# Designing a minibinder for an antibiotic biosynthesis monooxygenase

The target was an antibiotic biosynthesis monooxygenase from Gammaproteobacteria, or possibly one domain of it.

Target sequence: MSANIILEIKASTGKIEEVKDFFREILPATRLYEGYISLDVLQNLDDPTELVISECWESREAYQQYFNWRAETGVFEKLASMIEGVPKVRFLENTGI

The site spanned helical residues from Arg60 to Ala80, a loop containing Gly85, Val86 and Pro87, and a strand from Lys88 to Phe91.

The starting binder, a 71-residue helical protein: DEDEKFLKDAEEMAKKAEQASKGKEPRALRRYAAEFMFQFMNAQPNLSDKVTKVVEDLLTRILALAAANSQ

Here is the predicted structure of the unmutated complex.
């Protein structure tokens, strides 16, 4: 079964455009990674400093391989410098409803 | 018990990350950070709010160390 991931990120004060630019830079490689299906980067209409990334991958294992690759390339350190706290993550199954 | 076990594992991993930072081993530091992040993501629904906050603070510090060592 495919895996759906909801990632919630809160940008540091004054950093929302920097965070968006960072995602624009790195996500093309994400879209080419083995097991990738789809991704949307959504901005909270009531709190523009919050982004929600909705992803779909062929499996949880495929996402884990991608996650490990990003960790080794230093992406998480760079992202951490421009957000509050740590991202909130949920691993979900599509019900097909 | 699940809170206590996870905190113990988290503290041990934070020690390994700090040792890797002192030894200037950025690849090992990133590996420990990645393992810890993924374990936390999987355990998060079962952890208390208190433990969640402690772990988030540890993660933030580990990532700051990784950023400092990437130069």

All structures and binding effects described here were inferred by computation, not observed. Each variant was compared with the reference, the best design so far. The starting binder had no reliably modelled position on the target, so its contacts were unknown. Mutations always refer to the binder.

## Ala34 to Ile, Phe38 to Ser, Asn42 to Gln

These helix 2 mutations gave a poorer predicted binder than the reference. Its placement remained uncertain, though losing an aromatic ring may have removed useful hydrophobic surface.

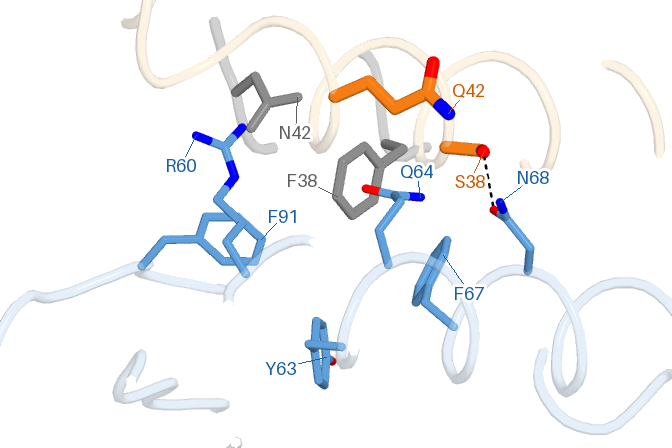
Phe38 to Ser and Asn42 to Gln (old gray, new orange), with target Arg60, Phe67 and Phe91 (blue). Throughout, dashed lines are the polar contacts of just the one model drawn; the text counts only contacts that most of the models share.

## Phe38 to Ile, Leu63 to Met

With these hydrophobic exchanges in helices 2 and 3, computed binding was about level with the reference. This variant could be placed: Ile38 met target Phe67, Ala71 and Phe76, and Met63 met target Ala80 and Ile83. Those contacts brought no clear gain, and neither mutation was kept.

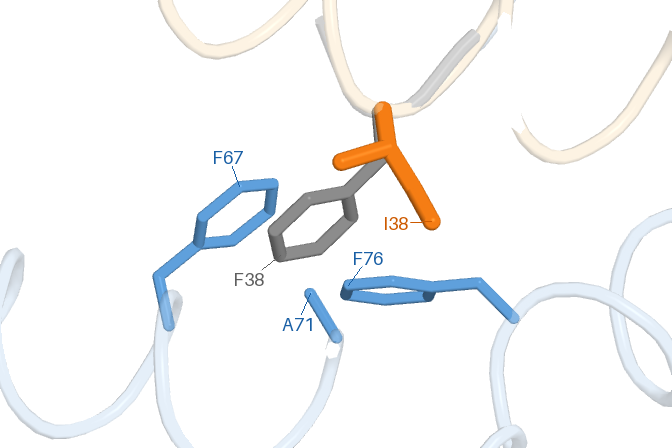
Phe38 to Ile with target Phe67, Ala71 and Phe76, old binder overlaid.

## Met41 to Gly, Glu56 to Arg

Removing a helix 2 side chain and reversing a helix 3 charge seemed to hurt predicted binding. No dependable complex emerged; glycine may have destabilized its helix.

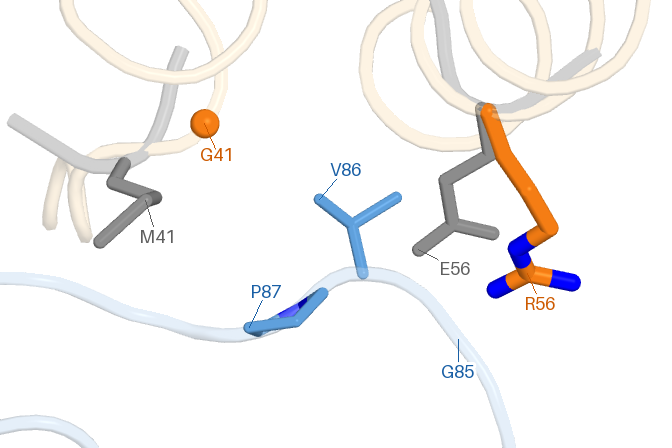
Met41 to Gly and Glu56 to Arg with target Gly85, Val86 and Pro87, old binder overlaid.

## Thr60 to Asn, Leu63 to Tyr

This more polar helix 3 pair likely tied with the reference on predicted binding. Its contacts were unresolved, and it was set aside.

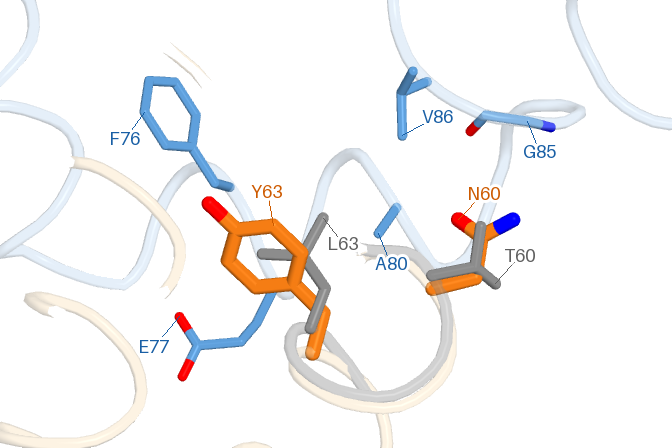
Thr60 to Asn and Leu63 to Tyr with target Phe76, Ala80 and Val86.

## Gln44 to Met, Leu59 to Arg

With methionine in helix 2 and arginine in helix 3, the modelled hold on the target loosened. No reliable contacts were available to explain why.

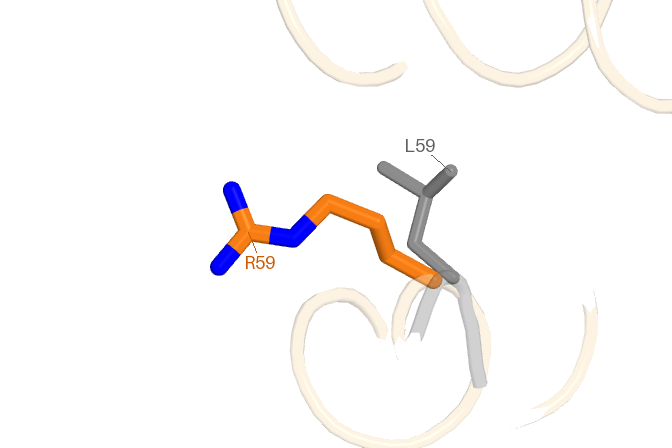
Leu59 to Arg, old binder overlaid.

## Leu59 to Lys, Leu63 to Lys

Replacing these helix 3 leucines with lysines made a poorer binder in the prediction. Placement stayed uncertain, but the charges may have disrupted a hydrophobic face.

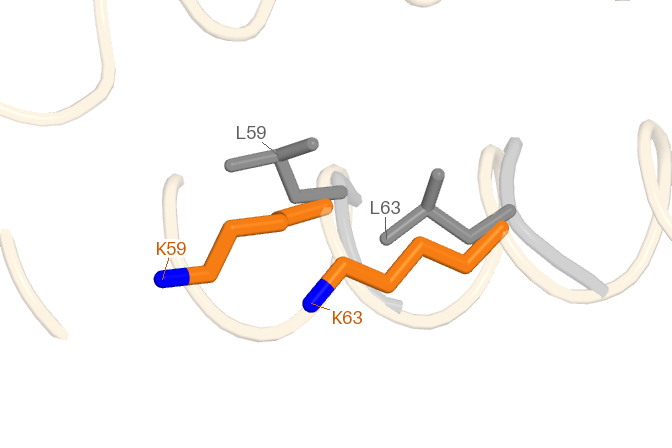
Leu59 to Lys and Leu63 to Lys, old binder overlaid.

## Met41 to Val, Ala66 to Ile

Set against the reference, this variant of helices 2 and 3 had inferior computed binding. It could not be placed reliably; both new residues were beta-branched, which possibly disfavored the helices.

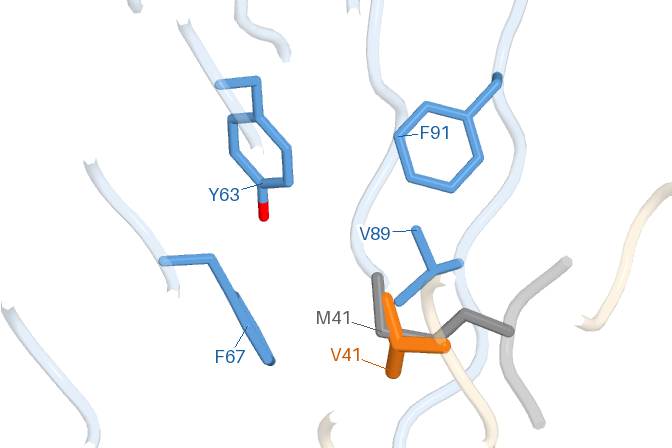
Met41 to Val with target Phe67, Val89 and Phe91.

## Arg30 to Asp, Ala34 to Lys, Met41 to Phe

Altering charges and adding a ring along helix 2 appeared to hurt predicted binding. Without a trustworthy complex, the loss could not be traced to any one mutation.

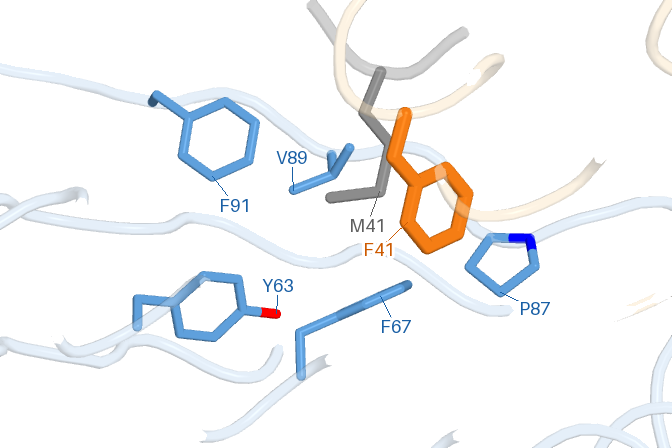
Met41 to Phe with target Phe67, Val89 and Phe91.

## Arg30 to Lys, Ala34 to Glu, Leu59 to Met

These mutations, conservative apart from a new acid in helix 2, likely lost to the reference on modelled binding. The interface again went unresolved, and the starting design remained the reference.

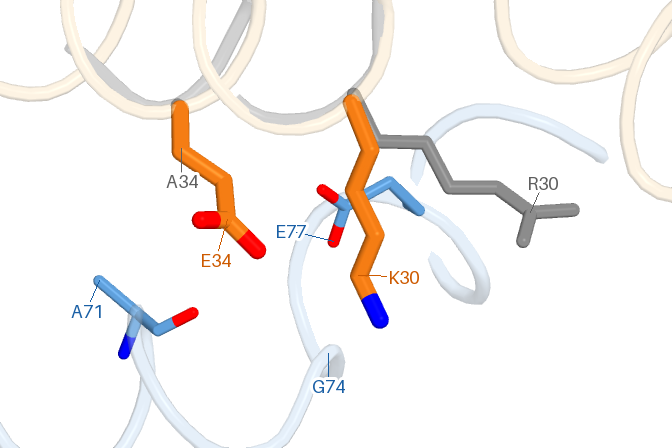
Arg30 to Lys and Ala34 to Glu with target Ala71, Gly74 and Glu77, old binder overlaid.

## Phe38 to Trp, Met41 to Phe, Thr60 to Ile

With larger hydrophobic residues in helices 2 and 3, the predicted hold tightened greatly, and this variant became the reference.

Trp38 lay against target Tyr63, Gln64, Phe67 and Phe91, while Phe41 met target Phe67, Pro87, Val89 and Phe91. Ile60 rested on target Gly85. The rings plausibly buried the aromatic patch between the target's helix and strand. No mutation could take sole credit, and Phe41 had already appeared in a losing combination.

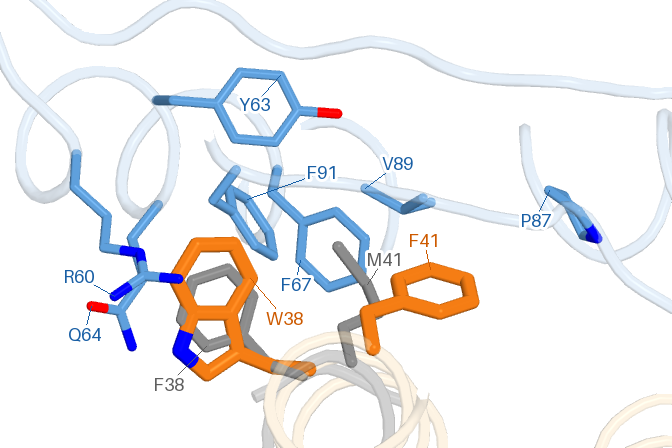
Phe38 to Trp and Met41 to Phe with target Tyr63, Phe67, Val89 and Phe91.

## Glu56 to Asp, Leu59 to Ile

Both original residues, in helix 3, touched target Val86. Replacing them gave a better predicted binder, and both mutations were carried forward.

Ile59 and Asp56 kept that contact, while Asp56 also met target Gly85 and hydrogen-bonded to the Val86 backbone. Binder Phe41 and Ile60 now reached Val86 too, although Phe41 left target Pro87. The pair may have let the loop settle closer to the binder.

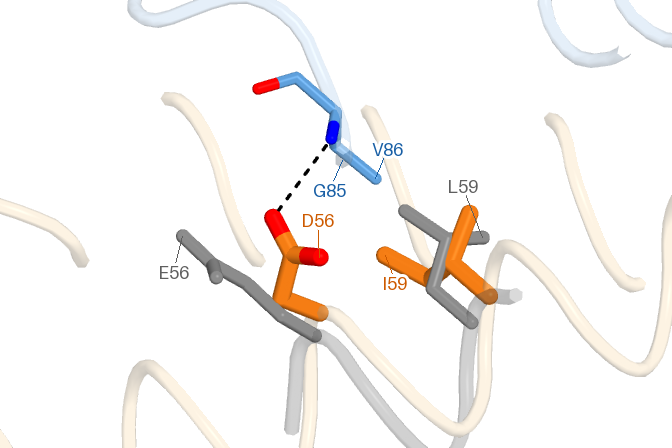
Glu56 to Asp and Leu59 to Ile with target Gly85 and Val86.

## Arg30 to Leu, Phe41 to Trp, Ile59 to Val

Arg30 had formed a salt bridge with target Glu77 and a hydrogen bond to the target's Glu72 backbone. Phe41 had contacted target Phe67, Val86, Val89 and Phe91, and Ile59 shared Val86. The variant's computed binding proved far inferior.

Leu30 still touched Glu77 but made neither polar interaction. Trp41 bonded to the backbone of target Pro87, and binder Asp56 paired with target Lys88. However, binder Gln44 and Asp56 lost their hydrogen bonds to the target backbone, perhaps because the larger ring shifted the fit.

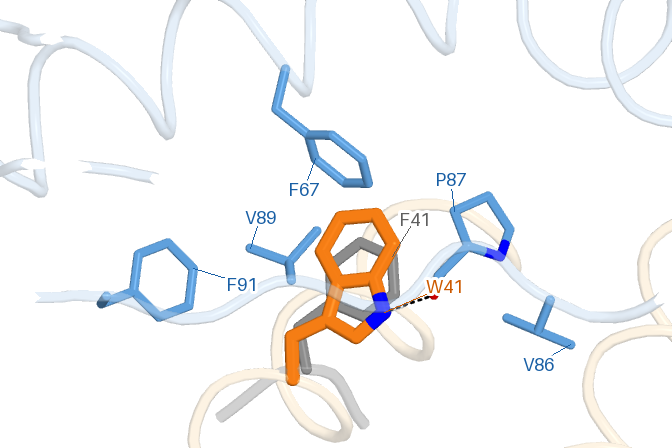
Phe41 to Trp with target Phe67, Pro87, Val89 and Phe91.

## Gln44 to Ser, Asp56 to Thr, Ala66 to Met

Gln44 and Asp56 had bonded to the target backbone at Val89 and Val86, respectively, while Ala66 grazed target Glu77. The mutations seemed to do little to predicted binding and were not kept.

Both bonds disappeared, but Thr56 stayed against Val86 and Met66 leaned on Glu77. The added packing may have offset the losses.

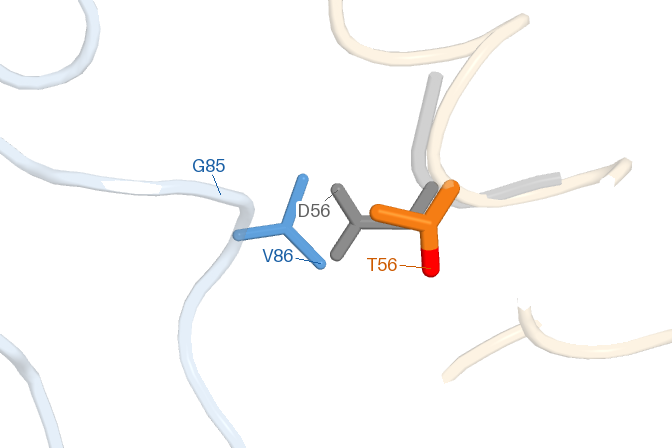
Asp56 to Thr with target Gly85 and Val86.

## Arg30 to Trp, Phe41 to Glu, Asn42 to Phe

Arg30 had paired with target Glu77, Phe41 had covered the aromatic patch, and Asn42 had hydrogen-bonded to target Arg60. This variant likely lost heavily on predicted binding.

It could no longer be placed reliably. Putting a carboxylate against hydrophobic surface was probably costly, as was removing the polar partners on either side.

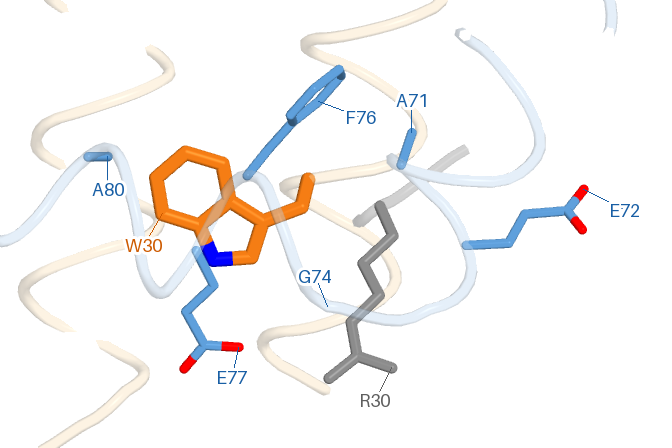
Arg30 to Trp with target Glu72, Gly74 and Glu77.

## Ala34 to Gly, Asn42 to Arg, Ala66 to Glu

Ala34 had brushed target Phe67, Asn68 and Ala71. Asn42 had engaged target Arg60 and Phe91, and Ala66 lay near target Glu77. With these mutations, the modelled hold loosened sharply.

Gly34 made only faint contact, while Arg42 sat near Arg60 and Glu66 near Glu77, suggesting like-charge repulsion. Binder Asp56 also lost its bond to the target loop.

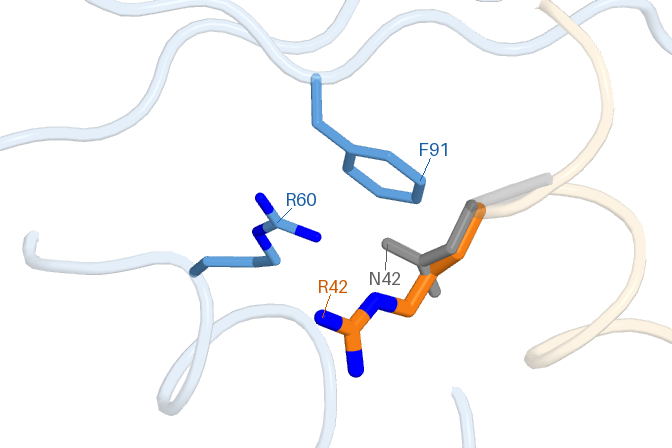
Asn42 to Arg with target Arg60 and Phe91.

## Met37 to Gln, Phe41 to Leu, Asp56 to Leu

Met37, in helix 2, had rested on target Phe67 and Phe76, Phe41 on the aromatic patch, and Asp56 on the target loop. Replacing them produced a much poorer predicted binder.

No reliable placement remained. Reduced hydrophobic coverage and the loss of aspartate's hydrogen bond could both have contributed.

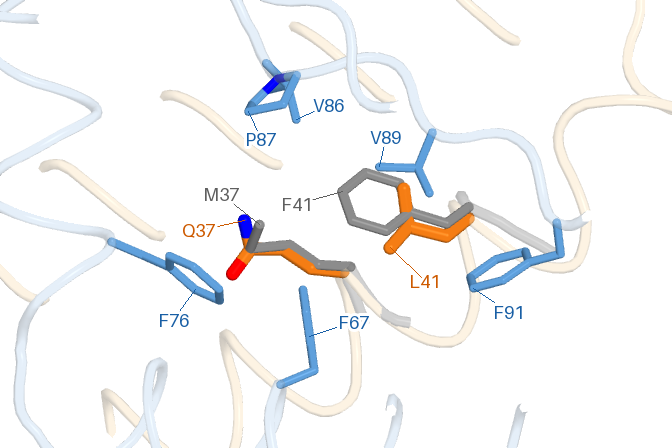
Met37 to Gln and Phe41 to Leu with target Phe67, Phe76 and Phe91.

## Ala34 to Gly, Pro45 to Glu

Ala34 had only skimmed the target helix, and Pro45, also in helix 2, had no persistent target contact. Computed binding was superior, making this variant the reference.

Gly34 grazed target Phe67 and Ala71, and Glu45 grazed target Arg90, contacts too light to explain the gain. Charge attraction or relief of proline's backbone constraint may have helped, but neither mutation was tested alone.

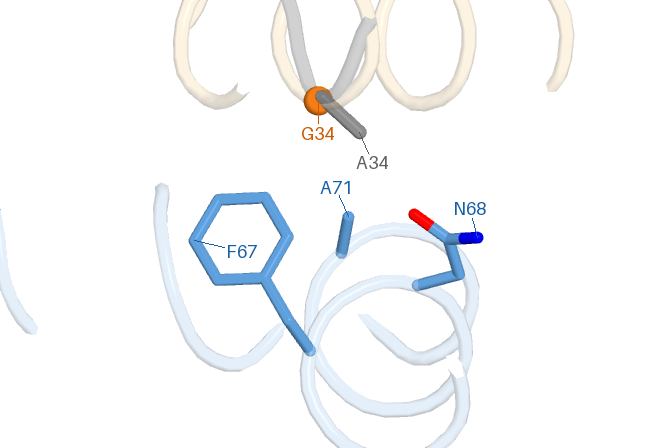
Ala34 to Gly with target Phe67, Asn68 and Ala71.

## Glu11 to Gln, Leu29 to Ala

Neither Glu11, in helix 1, nor Leu29, in helix 2, had consistently touched the target. Their mutation seemed to hurt predicted binding severely.

The replacements also stayed off the target. Despite some contacts gained elsewhere, binder Asp56 lost its bond to target Val86, and binder Leu63 left target Ala80. Shortening Leu29 may have disturbed the packing that aligned the binder's helices.

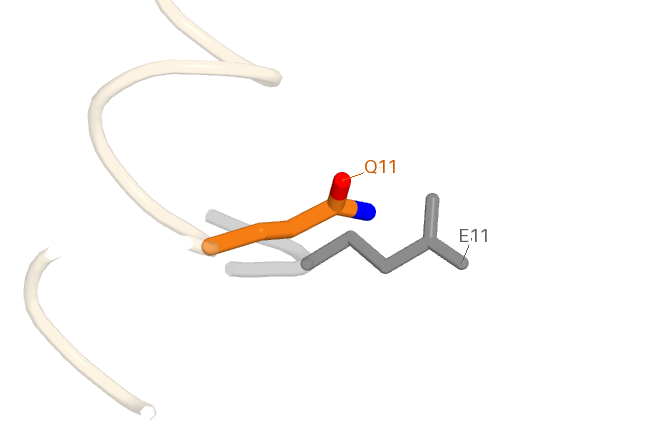
Glu11 to Gln in the binder.

## The final design and what the target wants

The best design carried Ala34 to Gly, Phe38 to Trp, Met41 to Phe, Pro45 to Glu, Glu56 to Asp, Leu59 to Ile and Thr60 to Ile. It had a confidently modelled interface and was predicted to bind far better than the start.

Final sequence: DEDEKFLKDAEEMAKKAEQASKGKEPRALRRYAGEFMWQFFNAQENLSDKVTKVVDDLIIRILALAAANSQ

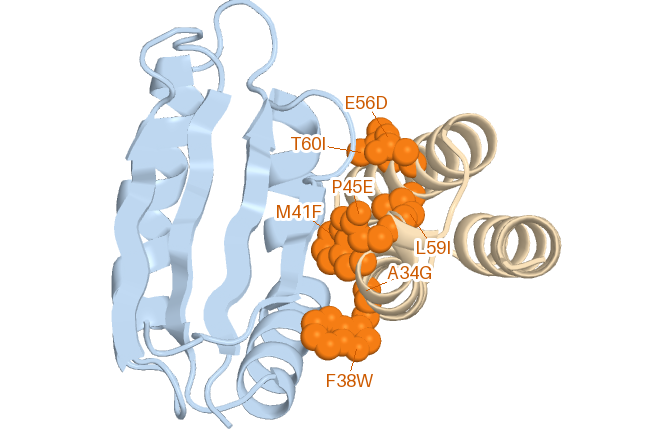
The final complex, with the target pale blue, the binder pale orange and mutated side chains as orange spheres.

The predictions favored a hydrophobic center on helix 2: Trp38 and Phe41 over target Phe67 and Phe91, with Met37 reaching target Phe76. Binder Phe40, Ile59 and Ile60 gathered around target Val86, while binder Leu63 covered target Phe76 and Ala80.

Around that center, they favored complementary polar groups: Arg30 opposite target Glu77, neutral Asn42 beside target Arg60, and Gln44 and Asp56 bonding to the target backbone, although those last bonds were dispensable in one combination.

They disfavored variants that replaced Phe41, placed like charges beside target Arg60 and Glu77, or trimmed binder Leu29 outside the interface. Because mutations always came in groups, each single-position preference remained an inference.